# Substitutions in a minibinder against an ArsR family regulator

The binder covers a surface of a Micrococcales ArsR family transcriptional regulator where helices meet strands and loops. Small and hydrophobic side chains form a patch there, bordered by several arginines. The binder has 75 residues and meets this patch mainly with its first helix, supported by its second.

Target sequence: MKDELPTGLVLSDVKAELFKSMGHPVRIQVLEMLADGPVAVSRLRDDTGLEPSNLSQHLGVLRRQRLVIPSRQDGRLFYELSCPEVSSLLLSARSLLGTVLQSTRLTLKSVDVPAKEAVGH

Starting binder sequence: SMFQEGMDILETLFLIYLDDIDIVRQSGLSEKEKKERIEKIKKKYRKMFKQIFKEFMPGEDELEKAFLELAEKQV

Computed backbone of the complex, before any changes:
Amino acid sequence: MKDELPTGLVLSDVKAELFKSMGHPVRIQVLEMLADGPVAVSRLRDDTGLEPSNLSQHLGVLRRQRLVIPSRQDGRLFYELSCPEVSSLLLSARSLLGTVLQSTRLTLKSVDVPAKEAVGH
Amino acid sequence: SMFQEGMDILETLFLIYLDDIDIVRQSGLSEKEKKERIEKIKKKYRKMFKQIFKEFMPGEDELEKAFLELAEKQV
Repeated sequence: MKDELPTGLVLSDVKAELFKSMGHPVRIQVLEMLADGPVAVSRLRDDTGLEPSNLSQHLGVLRRQRLVIPSRQDGRLFYELSCPEVSSLLLSARSLLGTVLQSTRLTLKSVDVPAKEAVGH
Repeated sequence: SMFQEGMDILETLFLIYLDDIDIVRQSGLSEKEKKERIEKIKKKYRKMFKQIFKEFMPGEDELEKAFLELAEKQV
């Protein structure tokens, strides 16, 4: 039997959409960039290398799931995580990967976290 | 839905568009240069807005017209 939210939504479906929204390397990169506080959209563009239309598609997905929110600071556009639980979820995912990879004698702890092991696993 | 995806993308792209315009407005460029840069930004983003409507919101001609007019008047 599935849990239902007050809006009539099934929680397992909502959770699935949440994970699908995070399930892209660019979106993980963006969320990780935001982990320590608001980031100017110009910095997000620079670090991702994306054109505005492509970045807006990824940010739109994240915003639809309420994972990020826009703000203005000193007349400039910033994005930030909607709540600290987003960062906690990312840390949990890293921990989980560390556990799984340790059983195959690999661990994320031996590698600085640059863009999710760009060496292609 | 595709429509809601399109709306979310347009909202985000519009915020980025306004930010690009504000960068020019706050620059040390001459007023003539600012006007020229802003017109280039408007043309660039107009193409992006139209592509989003085409891909995600086909048949929303009145909404597209209203959106493009709003974007044009932001400066």

All structures and outcomes here are computed by a structure prediction model rather than measured, so real binding may differ. Each mutant is made from the running best, initially the starting design, and compared with it.

## E11K and Y45R

Together, E11K and Y45R are predicted to diminish binding sharply. Beforehand, binder E11 only grazes target R63, while Y45 on the second helix rests against target P52. The mutant cannot be placed reliably on the target. Added positive charge near an arginine-rich surface and the loss of a ring against proline are both plausible causes, but neither is isolated.

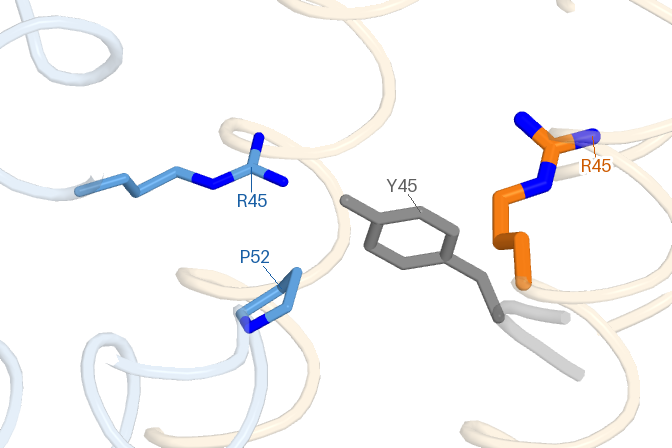
Binder Y45R near target R45 and P52, with the old side chain in gray, the new one in orange and target residues in blue. The close-ups each come from a single predicted structure, whose polar contacts are dashed; a bond that most other predictions lack is treated as absent in the text.

## Q26A

Q26A is predicted to leave binding about the same and is not kept. Binder Q26 brushes target G75 and R76, and alanine makes no lasting contact. The glutamine appears to contribute little in this design.

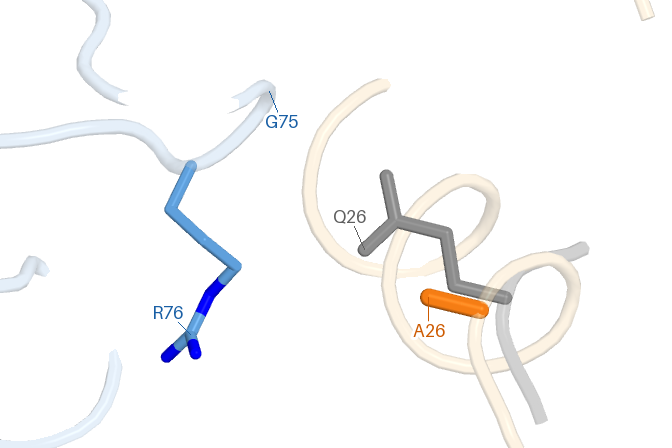
Binder Q26A beside target G75 and R76.

## L15V

L15V is predicted to diminish binding greatly. Binder L15, on the first helix, lies against target strand residues P70 and L77, whereas the valine mutant has no dependable bound arrangement. Valine is shorter and less suited to a helix, so it may fail to fill this hydrophobic site.

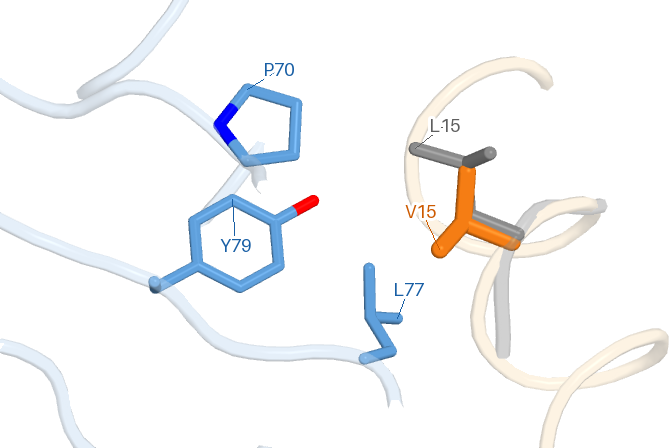
Binder L15V, laid onto the earlier design's pose, with target P70, L77 and Y79.

## D8W and K44Y

Predicted binding is essentially unchanged by D8W with K44Y, and neither is retained. Binder position 8 trades a salt bridge with target R64 for packing against G60, R63 and R64, while binder E5 takes up a bridge to R64. Binder K44 pairs with target E51 but sits near the like charge of target R45; tyrosine instead hydrogen bonds to E51 and touches P52. The gains and losses may offset one another.

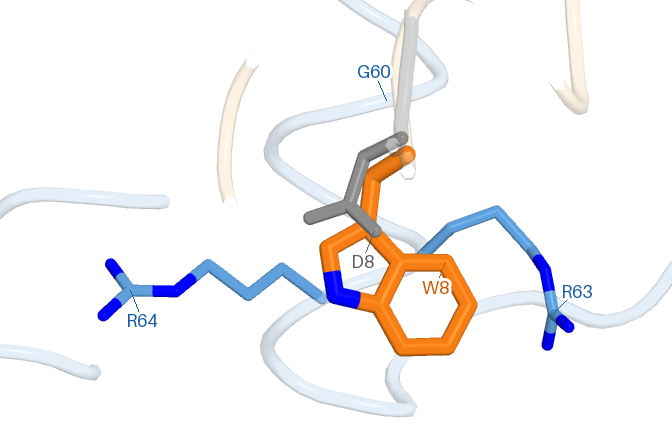
Binder D8W with target G60, R63 and R64.

## L13Y

L13Y is predicted to diminish binding severely. Binder L13 fits against P52 and S56 on a target helix, and with tyrosine the model finds no convincing complex. The larger, polar-tipped ring probably lacks room there.

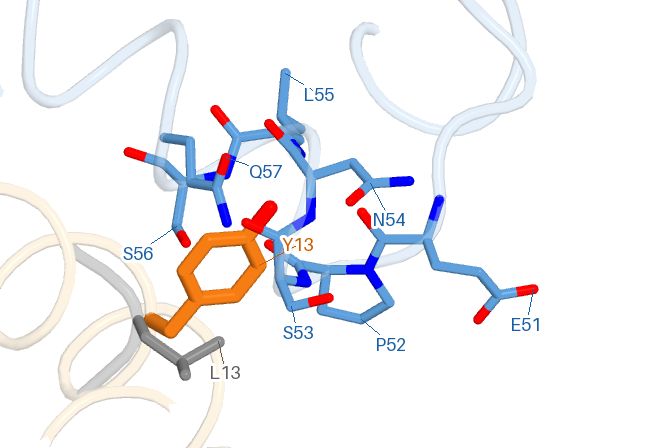
Binder L13Y, superimposed on the earlier design's pose, with the target stretch from E51 to Q57.

## I16L and Y45M

Combining I16L with Y45M is predicted to diminish binding by a wide margin. In the running best, binder I16 contacts target V41, R45 and S56, and binder Y45 contacts P52. The mutant's placement is uncertain. Both replacements are hydrophobic, which suggests that shape matters at one or both positions.

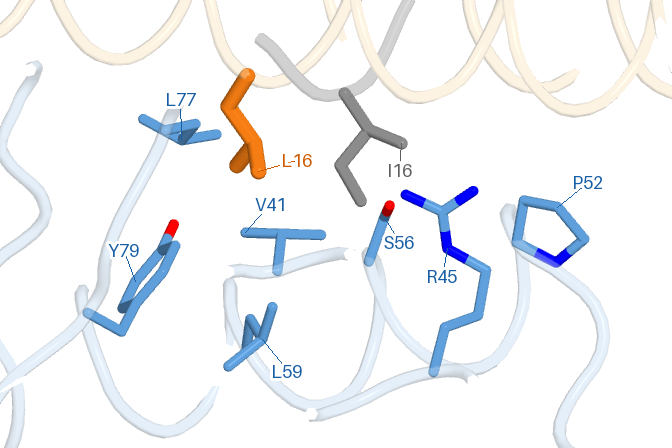
Binder I16L among target residues including V41, R45, S56 and L77.

## D22A

D22A is predicted to boost binding, and this mutant becomes the running best. Binder D22 gives up a salt bridge with target R72, and alanine only skims G75 and R76. However, binder Q26, one helical turn away, now hydrogen bonds to the backbone of target D74 and leans on R76. The small side chain may let this part of the helix settle against the target loop, outweighing the lost charge pair.

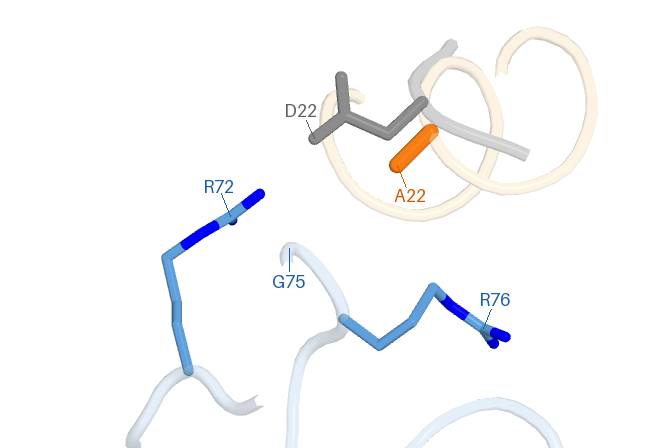
Binder D22A with target R72, G75 and R76.

## D19Q

D19Q is predicted to diminish binding drastically. Binder D19 touches target V41 and L77, forms a salt bridge with R76 and hydrogen bonds to the L77 backbone. No reliable complex emerges with glutamine. Being neutral and longer, it cannot form the salt bridge and may also misalign the hydrogen bond.

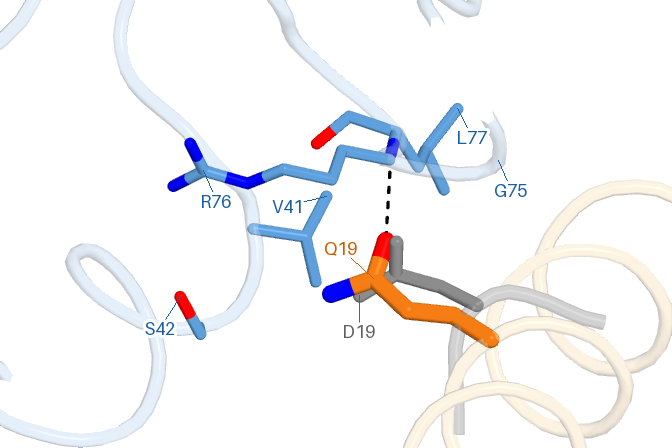
Binder D19Q with target V41, S42, G75, R76 and L77.

## I9L and Y45F

The pair I9L and Y45F is predicted to diminish binding steeply. Binder I9 lies against target Q57 and binder Y45 against P52, but the mutant has no well-defined position on the target. Those contacts do not explain so large an effect from a shifted methyl branch and a lost hydroxyl, and either substitution could be responsible.

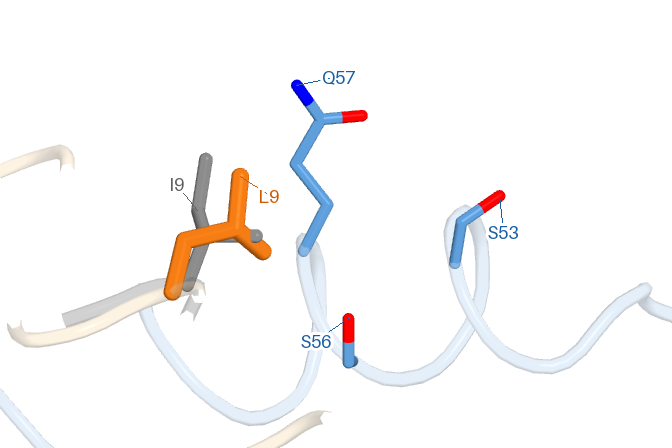
Binder I9L with target S53, S56 and Q57.

## I9T

I9T is predicted to boost binding and joins D22A in the running best. Where isoleucine contacts target Q57, threonine contacts both S56 and Q57. The backbone of binder L13 gains a hydrogen bond to target S56 and binder F56 reaches Q57, although binder I16 loses contact with S56. A smaller, polar side chain seems to suit these polar neighbours and may allow a closer approach.

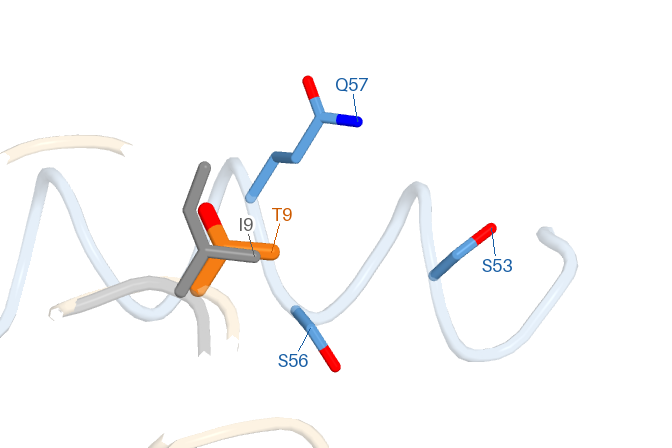
Binder I9T with target S53, S56 and Q57.

## L18E

L18E makes no appreciable difference to predicted binding and is left out. Binder L18 scarcely reaches target R72, whereas glutamate forms a salt bridge with it. A charge pair at the rim may gain little over the interactions each partner can make with water.

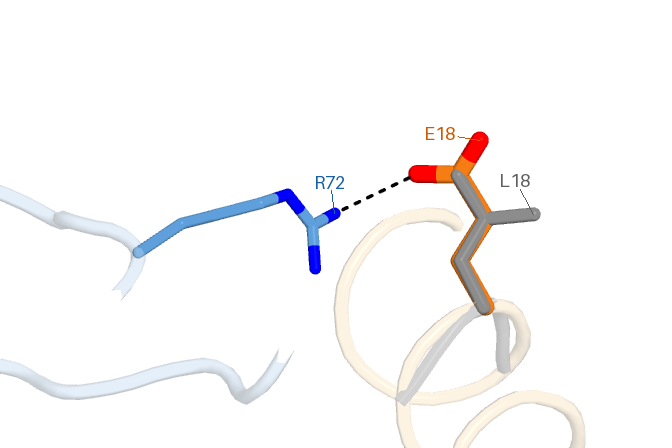
Binder L18E beside target R72.

## D20S

D20S is predicted to diminish binding. The salt bridge from binder D20 to target R45 becomes a hydrogen bond from serine, and binder F56 loses contact with target Q57. A neutral hydroxyl is probably a poorer partner for this arginine than a carboxylate.

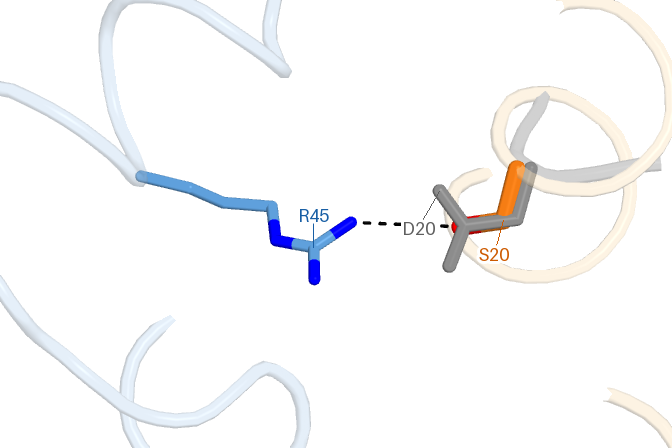
Binder D20S beside target R45.

## I16W

I16W is predicted to diminish binding greatly. In the running best, binder I16 nestles against target V41 and R45, while the tryptophan mutant cannot be positioned with confidence. Its double ring is likely too bulky for this central site.

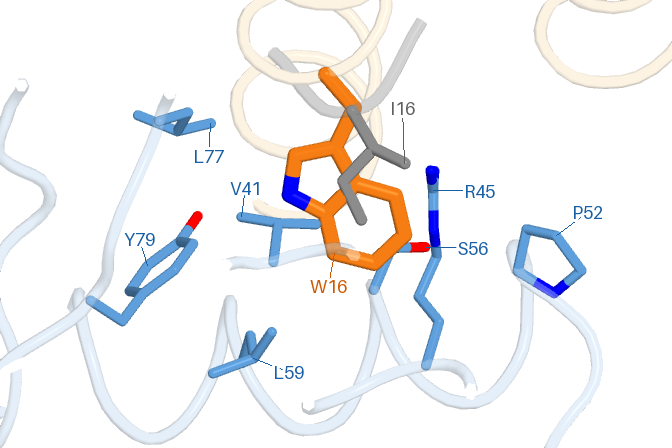
Binder I16W among target residues including V41, R45, L59 and Y79.

## T12A and I23E

T12A and I23E together are predicted to boost binding, and both enter the running best. Binder T12 contacts target S56 and L59, while alanine keeps only S56. Binder position 23 lies against target R76 before and after. Alanine may ease crowding and favor the helix, and glutamate may complement the arginine's charge even without a salt bridge. The contacts alone do not explain the gain or show which substitution supplies it.

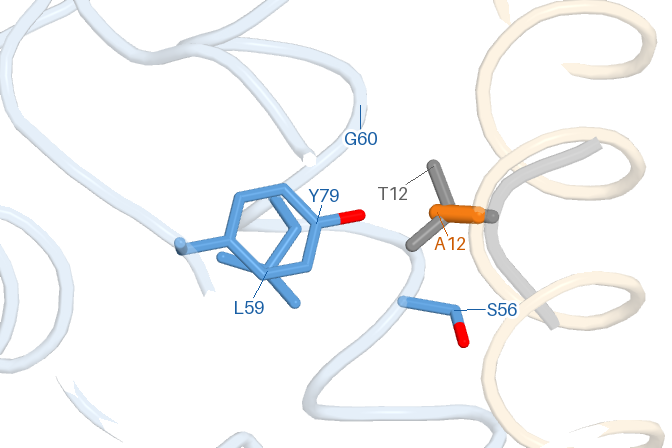
Binder T12A with target S56, L59, G60 and Y79.

## Q4E

With Q4E, binding is predicted to stay about level, so the running best stands. Binder Q4 already touches target R64. Glutamate keeps that contact and adds a salt bridge, and binder D8 regains the bridge to R64 that it has in the starting design. Further pairing with this peripheral arginine appears to add little.

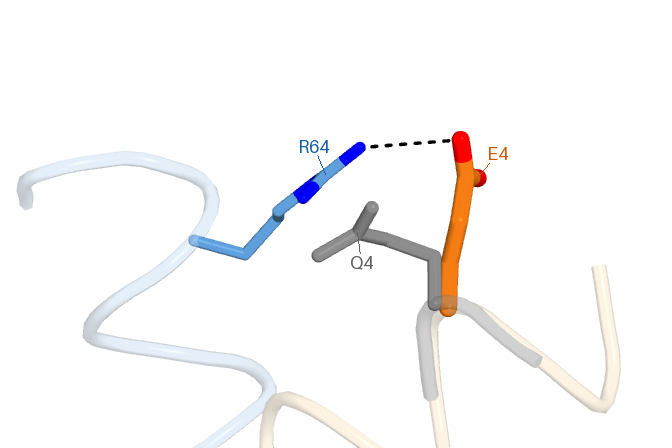
Binder Q4E beside target R64.

## D20Y

D20Y is predicted to diminish binding. Tyrosine replaces the salt bridge to target R45 with a glancing contact, binder I16 loses its packing against R45, and binder M48 parts from target S53. Binder E23 gains a salt bridge with target R76, and binder K44 is no longer close to the like charge of R45, but these changes apparently do not compensate. As with serine, the missing negative charge is a likely cause.

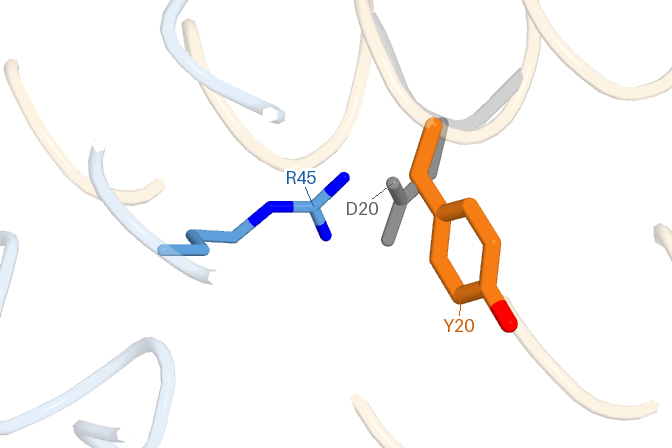
Binder D20Y beside target R45.

## The design with I9T, A22, A12 and E23 in place

The overall best design carries I9T, T12A, D22A and I23E. Together they are predicted to boost binding greatly over the start, and the interface is modelled with confidence.

Final binder sequence: SMFQEGMDTLEALFLIYLDDIAEVRQSGLSEKEKKERIEKIKKKYRKMFKQIFKEFMPGEDELEKAFLELAEKQV

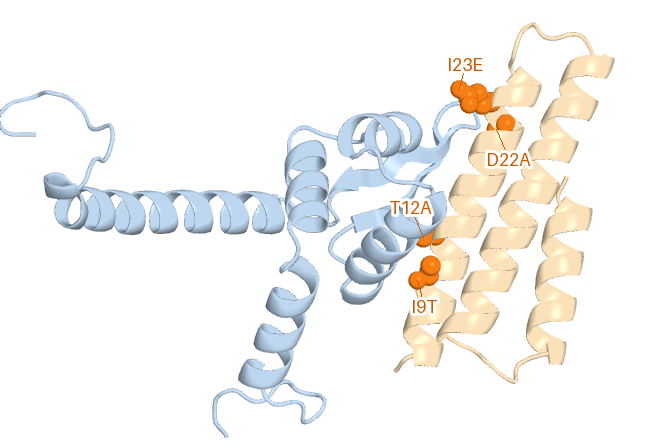
The whole final complex, with the target in pale blue, the binder in pale orange and the side chains that differ from the start as orange spheres.

## What the predictions favor

The predictions favor a closely fitted hydrophobic core: binder L13 against target P52 and S56, L15 against P70 and L77, and I16 against V41 and R45. Large aromatic residues at 13 or 16, and valine at 15, are strongly disfavored. Binder Y45 and M48 cover target P52 from the second helix. Every mutant replacing Y45 fares much worse, though each also carries another substitution.

Facing target S56 and Q57, small side chains are preferred, with threonine at binder position 9 and possibly alanine at 12, which is tested only alongside E23. Alanine is also favored at binder position 22, near the target loop.

The acidic residues with the clearest support are binder D19, which engages target R76 and the L77 backbone, and binder D20, which pairs with target R45. Extra salt bridges to target R64 or R72 bring no clear predicted benefit. The favored binder therefore keeps both aspartates, preserves the shape of its core side chains and avoids bulk where its first helix runs close to the target.